The target is a nucleotidyl transferase AbiEii/AbiGii toxin family protein from Actinomycetes.

Target sequence, possibly a single domain: MARTRTPRQALGEHFAEKLHALTRDYGDWPNTRVKDLVDLVLLIENGLAPDGELVDVCRHVFTVRATHALPEEIPDLPPRWDIDYPTQAQGLTNVPADLSSALGFVRDFWQRTIACDHGGRERH

Starting nanobody, numbered sequentially: QVQLVESGGGLVQAGGSLRLSCAASGFTSDDALAGWYRQAPGKEREFVAAIAFSNGITYYADSVKGRFTISRDNAKNTVYLQMNSLKPEDTAVYYCAVLIDDYSSPSGYSEYWGQGTQVTVSS

All structures and binding outcomes here are computed predictions, not measurements.

Binder Y103, in CDR3, rests against target R65. Is the Y103A variant a poorer binder than the starting design?

Prediction: Yes, a poorer binder. The variant has no reliable bound structure. Alanine removes the aromatic ring, which probably provides useful surface against the arginine.

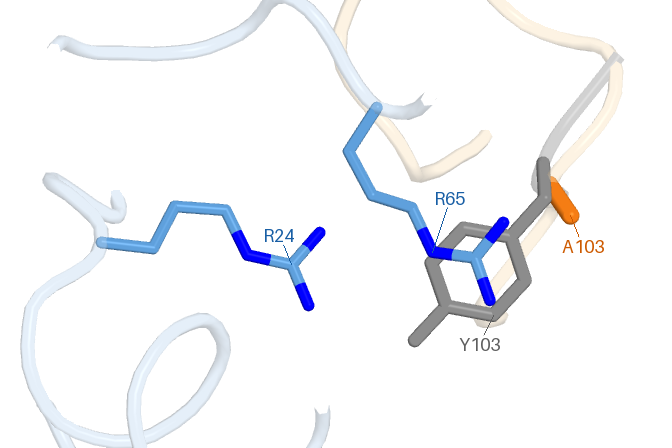
Y103A is overlaid on the earlier design's pose near target R24 and R65, with the old side chain gray, the new one orange and target residues blue. Here and below, any dashes link polar atoms that lie close in one sampled model; the description keeps to bonds found in a majority of the models.

Binder I57, in CDR2, touches target Q88, and binder Y109, in CDR3, touches target R24. Does I57Y/Y109H bring about stronger binding than that of the starting design?

Prediction: Yes, stronger binding results, and this becomes the best design so far. Y57 reaches target V34, D84 and T87 and hydrogen-bonds to the backbone of D84 and Q88. H109 adds a hydrogen bond to target R24, while binder G108 loses one. Either mutation could account for the gain.

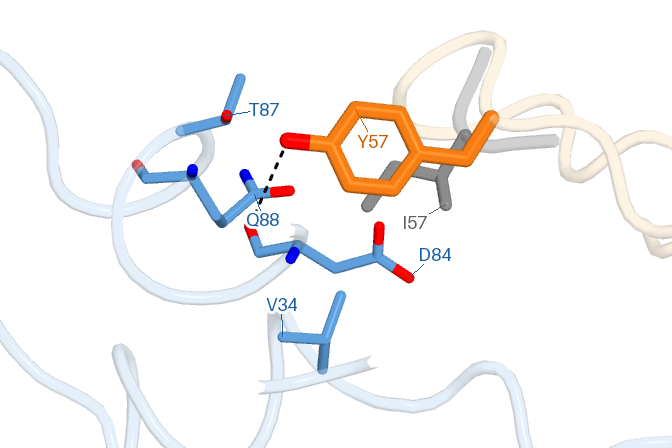
I57Y is shown with target V34, D84, T87 and Q88.

Imagine a version that differs from the best design so far only by Y57I/S105T/H109Y. This undoes both substitutions, with their new hydrogen bonds, and alters CDR3 residue S105, whose backbone bonds to target R65. How would its affinity compare?

Prediction: Lower affinity, so the variant is dropped. I57 touches only target D84 and Q88, and Y109 meets target R24 without a hydrogen bond. T105 keeps the backbone bond, so the reversions seem the likelier cause.

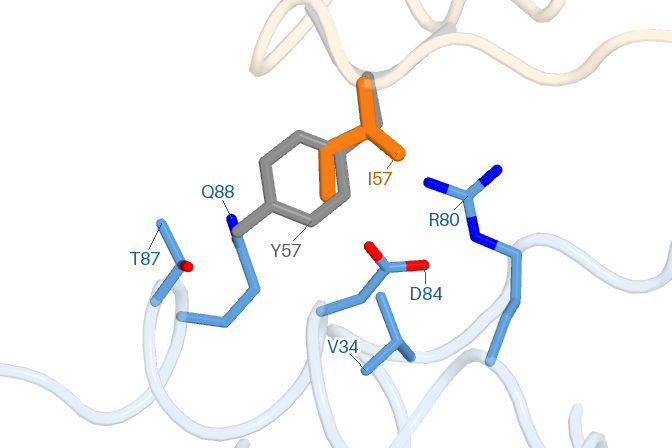
Y57I is shown with target V34, R80, D84, T87 and Q88.

Binder L99, in CDR3, lies against the target's aromatic Y26 and W29. Does L99R improve complementarity at the interface?

Prediction: No, binding worsens greatly, and the mutation is set aside. No dependable complex emerges. In this design, arginine may bring an uncompensated positive charge into a largely nonpolar contact.

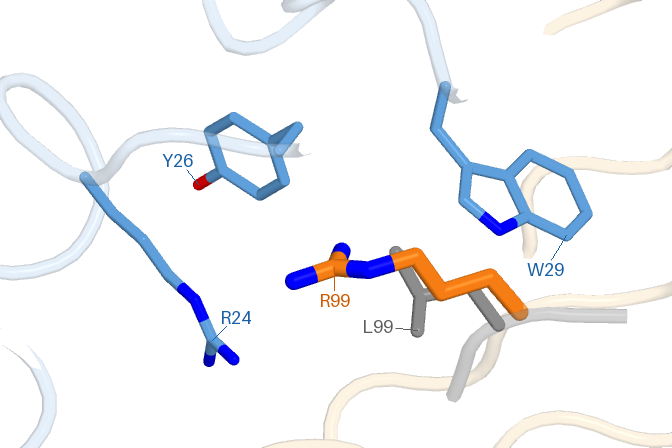
L99R is shown with target R24, Y26 and W29.

Binder L33, in CDR1, sits against target W29 and T32. Is the L33H variant a poorer binder than the best design so far?

Prediction: Yes, a much poorer binder, so leucine stays. The variant's placement on the target is uncertain. A rigid ring may fit badly in the space beside target W29.

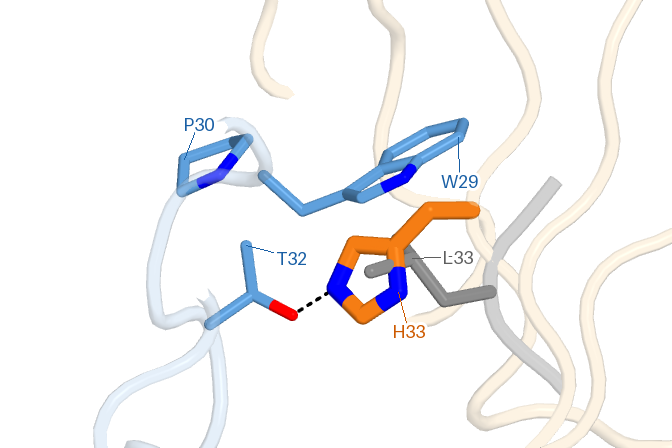
L33H is shown with target W29, P30 and T32.

In the binder's CDR2, the T58 backbone bonds to target R80, and Y59 contacts target P30, T32 and R80. CDR3 residue P106 grazes target V64 and R65. Does T58K/Y59K/P106Y bring about stronger binding than that of the best design so far?

Prediction: No, binding weakens sharply, and none of these mutations is kept. There is no trustworthy pose to inspect. Losing the Y59 ring and placing two lysines near target R80 could both hurt, but their effects cannot be separated from that of P106Y.

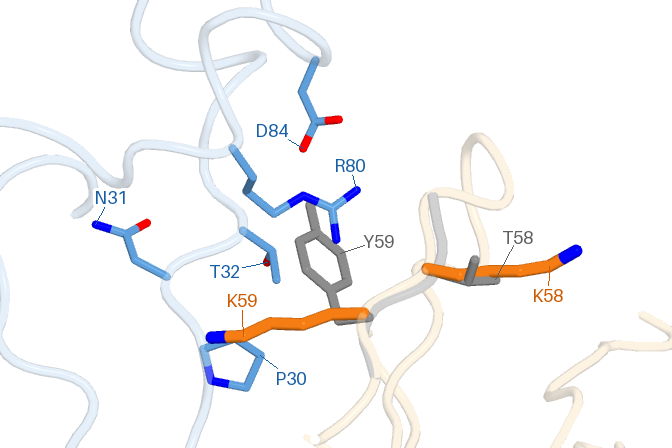
Y59K and T58K are overlaid on the earlier design's pose near target P30, N31, T32, R80 and D84.

Imagine changing the best design so far only by S105N/E111K. In CDR3, the S105 backbone bonds to target R65, and E111 accepts a hydrogen bond from target W29. How would affinity compare?

Prediction: Much lower affinity, and the pair is discarded. The binding mode is unresolved. Reversing a charge to positive may be unfavorable on this arginine-rich face of the target, though S105N could also contribute.

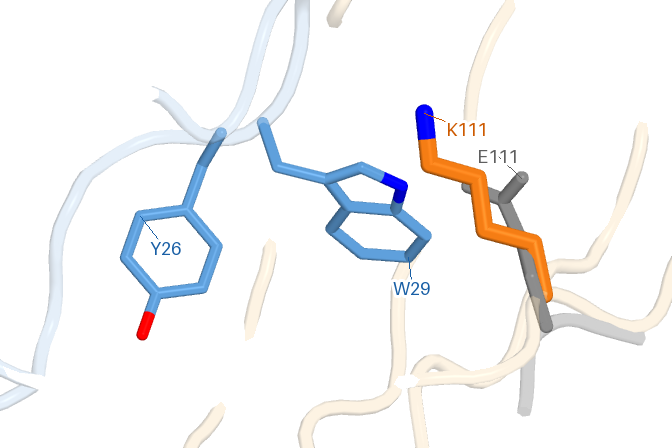
E111K is overlaid on the earlier design's pose near target Y26 and W29.

Binder L33 makes only nonpolar contact with target W29 and T32. Does L33D improve complementarity at the interface?

Prediction: Yes, binding improves greatly, making this the best design so far. D33 keeps both contacts and hydrogen-bonds to both residues. Binder F47 gains contact with target D28 and W29, and binder A50 with W29. Binder Y37 loses its bond to the target D28 backbone, and binder E111 its bond to W29. The short carboxylate apparently supplies polar partners while letting this target loop settle closer to the framework.

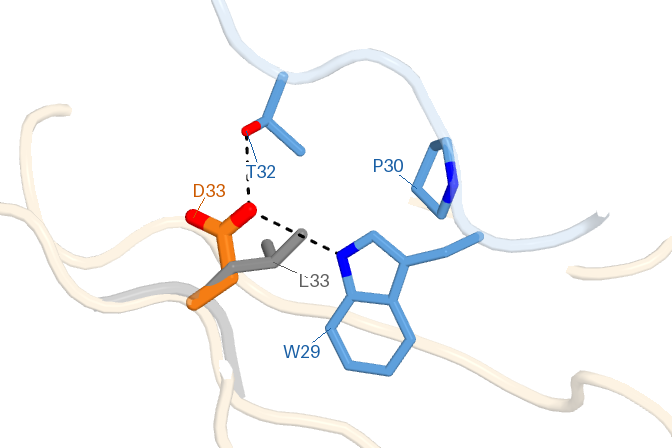
L33D is shown with target W29, P30 and T32.

Binder D33 now hydrogen-bonds to target W29 and T32, and binder N55, in CDR2, to target Q88. Is the D33V/N55M variant a poorer binder than the best design so far?

Prediction: Yes, a far poorer binder, and it goes no further. Both new side chains touch the same partners but lose the hydrogen bonds. The surrounding contacts also revert to their arrangement before L33D. Nonpolar contact seems an inadequate substitute at one or both positions.

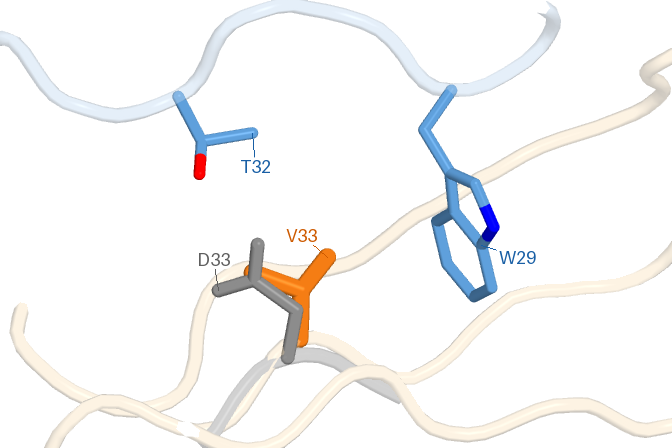
D33V is shown with target W29 and T32.

Besides D33 and its bonds to target W29 and T32, consider binder Y103, which touches target E17 and bonds through its backbone to target R65. Does D33F/Y103F bring about stronger binding than that of the best design so far?

Prediction: No, binding weakens markedly, so both original residues remain. No convincing pose is found. Y103F removes only a hydroxyl, whereas D33F replaces a small acid with a bulky ring. The earlier L33H result makes position 33 the stronger suspect.

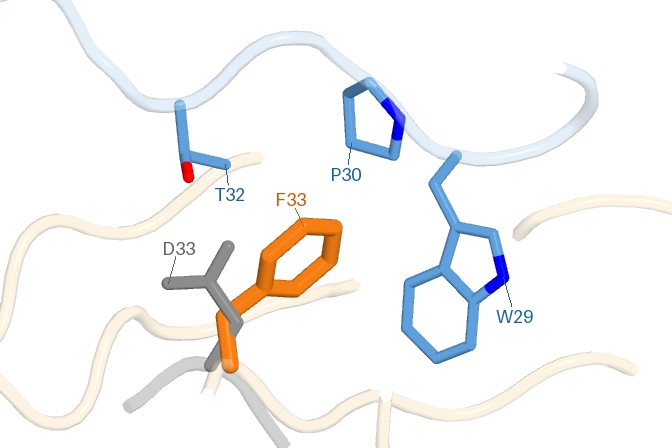
D33F is shown with target W29, P30 and T32.

Imagine a version that differs from the best design so far only by S54E/Y57I/L99R. Binder S54, in CDR2, has no lasting target contact. Binder Y57 touches target V34, D84 and T87 and bonds to the D84 and Q88 backbone, while binder L99 rests on target W29. How would affinity compare?

Prediction: Higher affinity, and all three mutations enter the best design so far. E54 reaches target K35, I57 touches only target D84, and R99 stays against target W29. Binder N55 gains packing with target Q88, while binder D33 loses its bond to W29. E54 may benefit from the lysine's opposite charge, but no mutation is tested separately in this design. L99R was costly earlier, and the acid now at binder position 33 may help accommodate its charge.

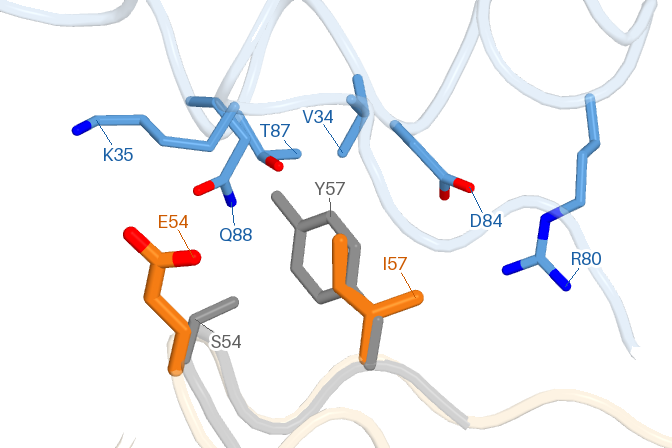
Y57I and S54E are shown with target V34, K35, R80, D84, T87 and Q88.

Binder D33 still touches target W29 and T32 and hydrogen-bonds to T32. Does D33I improve complementarity at the interface?

Prediction: No, binding worsens substantially, and aspartate is retained. I33 touches both residues but makes no hydrogen bond, and binder F47 loses contact with target D28 and W29. A few contacts gained elsewhere do not compensate. This single mutation supports the idea that position 33 needs the acid's polarity as well as a suitable size.

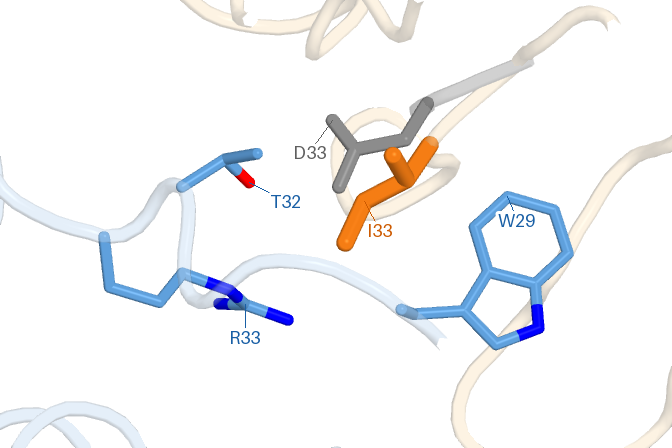
D33I is shown with target W29, T32 and R33.

Binder Y59 contacts target P30, T32 and R80. In CDR3, the backbones of P106 and S107 bond to target R65 and R24, respectively. Is the Y59F/P106A/S107F variant a poorer binder than the best design so far?

Prediction: Yes, a much poorer binder, so it is not adopted. F59 preserves the ring's contacts, but CDR3 rearranges. A106 only brushes target R65, and F107 leaves target R24 for V64 and R65. Binder Y103 and S105 lose their backbone bonds to R65, while F107 and G108 gain them. This shift plausibly outweighs a new salt bridge between binder D31 and target R33, though the missing Y59 hydroxyl may matter too.

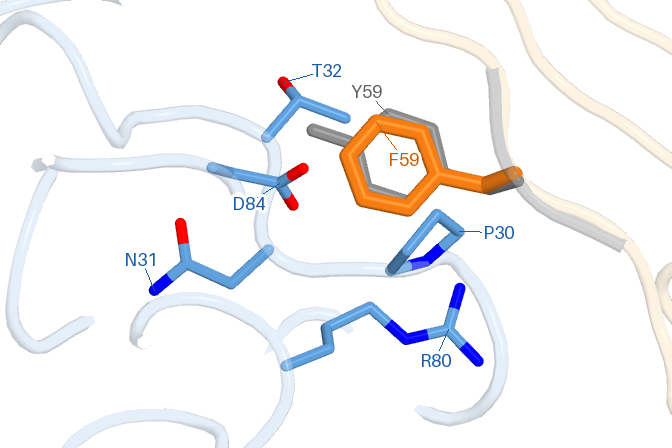
Y59F is shown with target P30, N31, T32, R80 and D84.

Binder P106 hydrogen-bonds to target R65 through its backbone. Does P106Q alone bring about stronger binding than that of the best design so far?

Prediction: No; binding roughly matches, and proline stays. Q106 makes the same bond. Because that contact uses the main chain, it probably tolerates some variety of side chain.

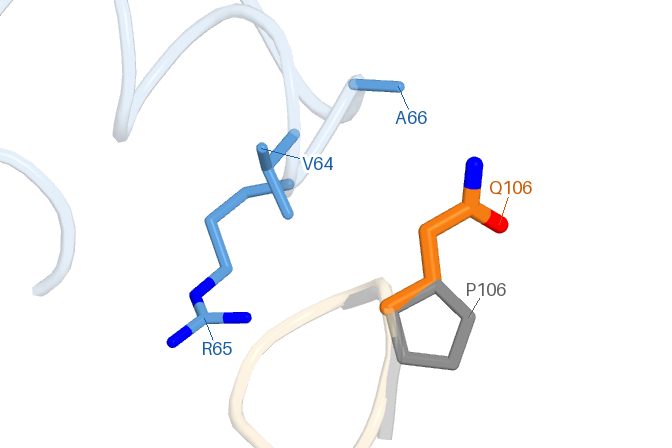
P106Q is shown with target V64, R65 and A66.

Imagine changing the best design so far only by D33E/E54S/H109Y. Binder D33 touches target W29 and bonds to T32, binder E54 meets target K35, and binder H109 bonds to target R24. How would affinity compare?

Prediction: Lower affinity, so the variant is not kept. E33 hydrogen-bonds to target W29 and T32 and forms a salt bridge with target R33, but no longer packs against W29. S54 loses target K35, while Y109 keeps the bond to target R24. The lost contacts may outweigh the new ones, though no single mutation can be blamed.

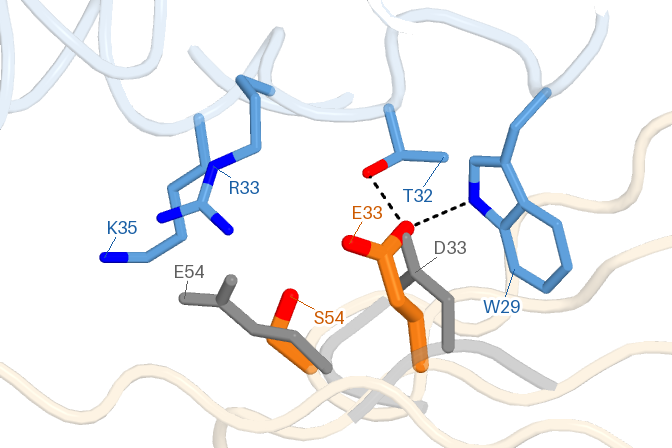
D33E and E54S are shown with target W29, T32, R33 and K35.

The best design overall carries L33D/S54E/L99R/Y109H, with position 57 back to isoleucine. It has a confidently modelled interface and is predicted to bind far better than the starting nanobody.

Final sequence: QVQLVESGGGLVQAGGSLRLSCAASGFTSDDADAGWYRQAPGKEREFVAAIAFENGITYYADSVKGRFTISRDNAKNTVYLQMNSLKPEDTAVYYCAVRIDDYSSPSGHSEYWGQGTQVTVSS

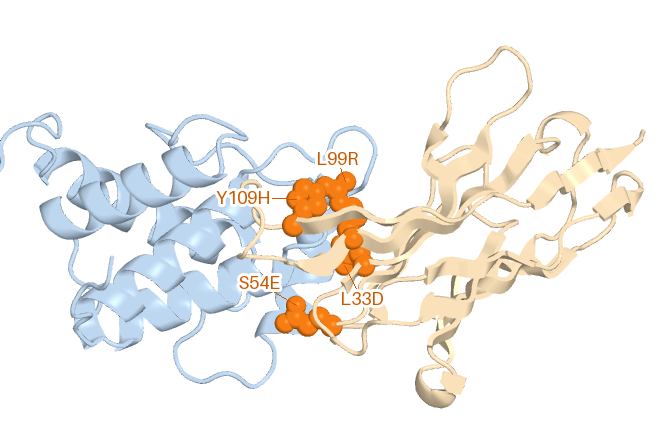
The final complex shows the target in pale blue, the binder in pale orange and side chains that differ from the start as orange spheres.

The predictions favor a binder that cradles the target loop from D28 to T32, especially W29, using Y37, F47, A50, Y59, A97 and R99. The clearest preference is for aspartate at binder position 33, where it hydrogen-bonds to target T32. Nonpolar side chains and rings fare much worse there, and the variant with the longer glutamate also falls short.

Around this core, the favored design places E54 by target K35, N55 by target Q88 and D101 by target R33, with H109 bonded to target R24, although none of these is tested alone. Binder position 57 accommodates isoleucine or tyrosine. The predictions also favor keeping the ring at binder position 103 and a CDR3 shape that offers backbone bonds to target R65 and R24, with proline or glutamine at 106. They disfavor the variants that shift this loop or add lysines near the target's arginines, and they support R99 only alongside the acidic D33 and E54.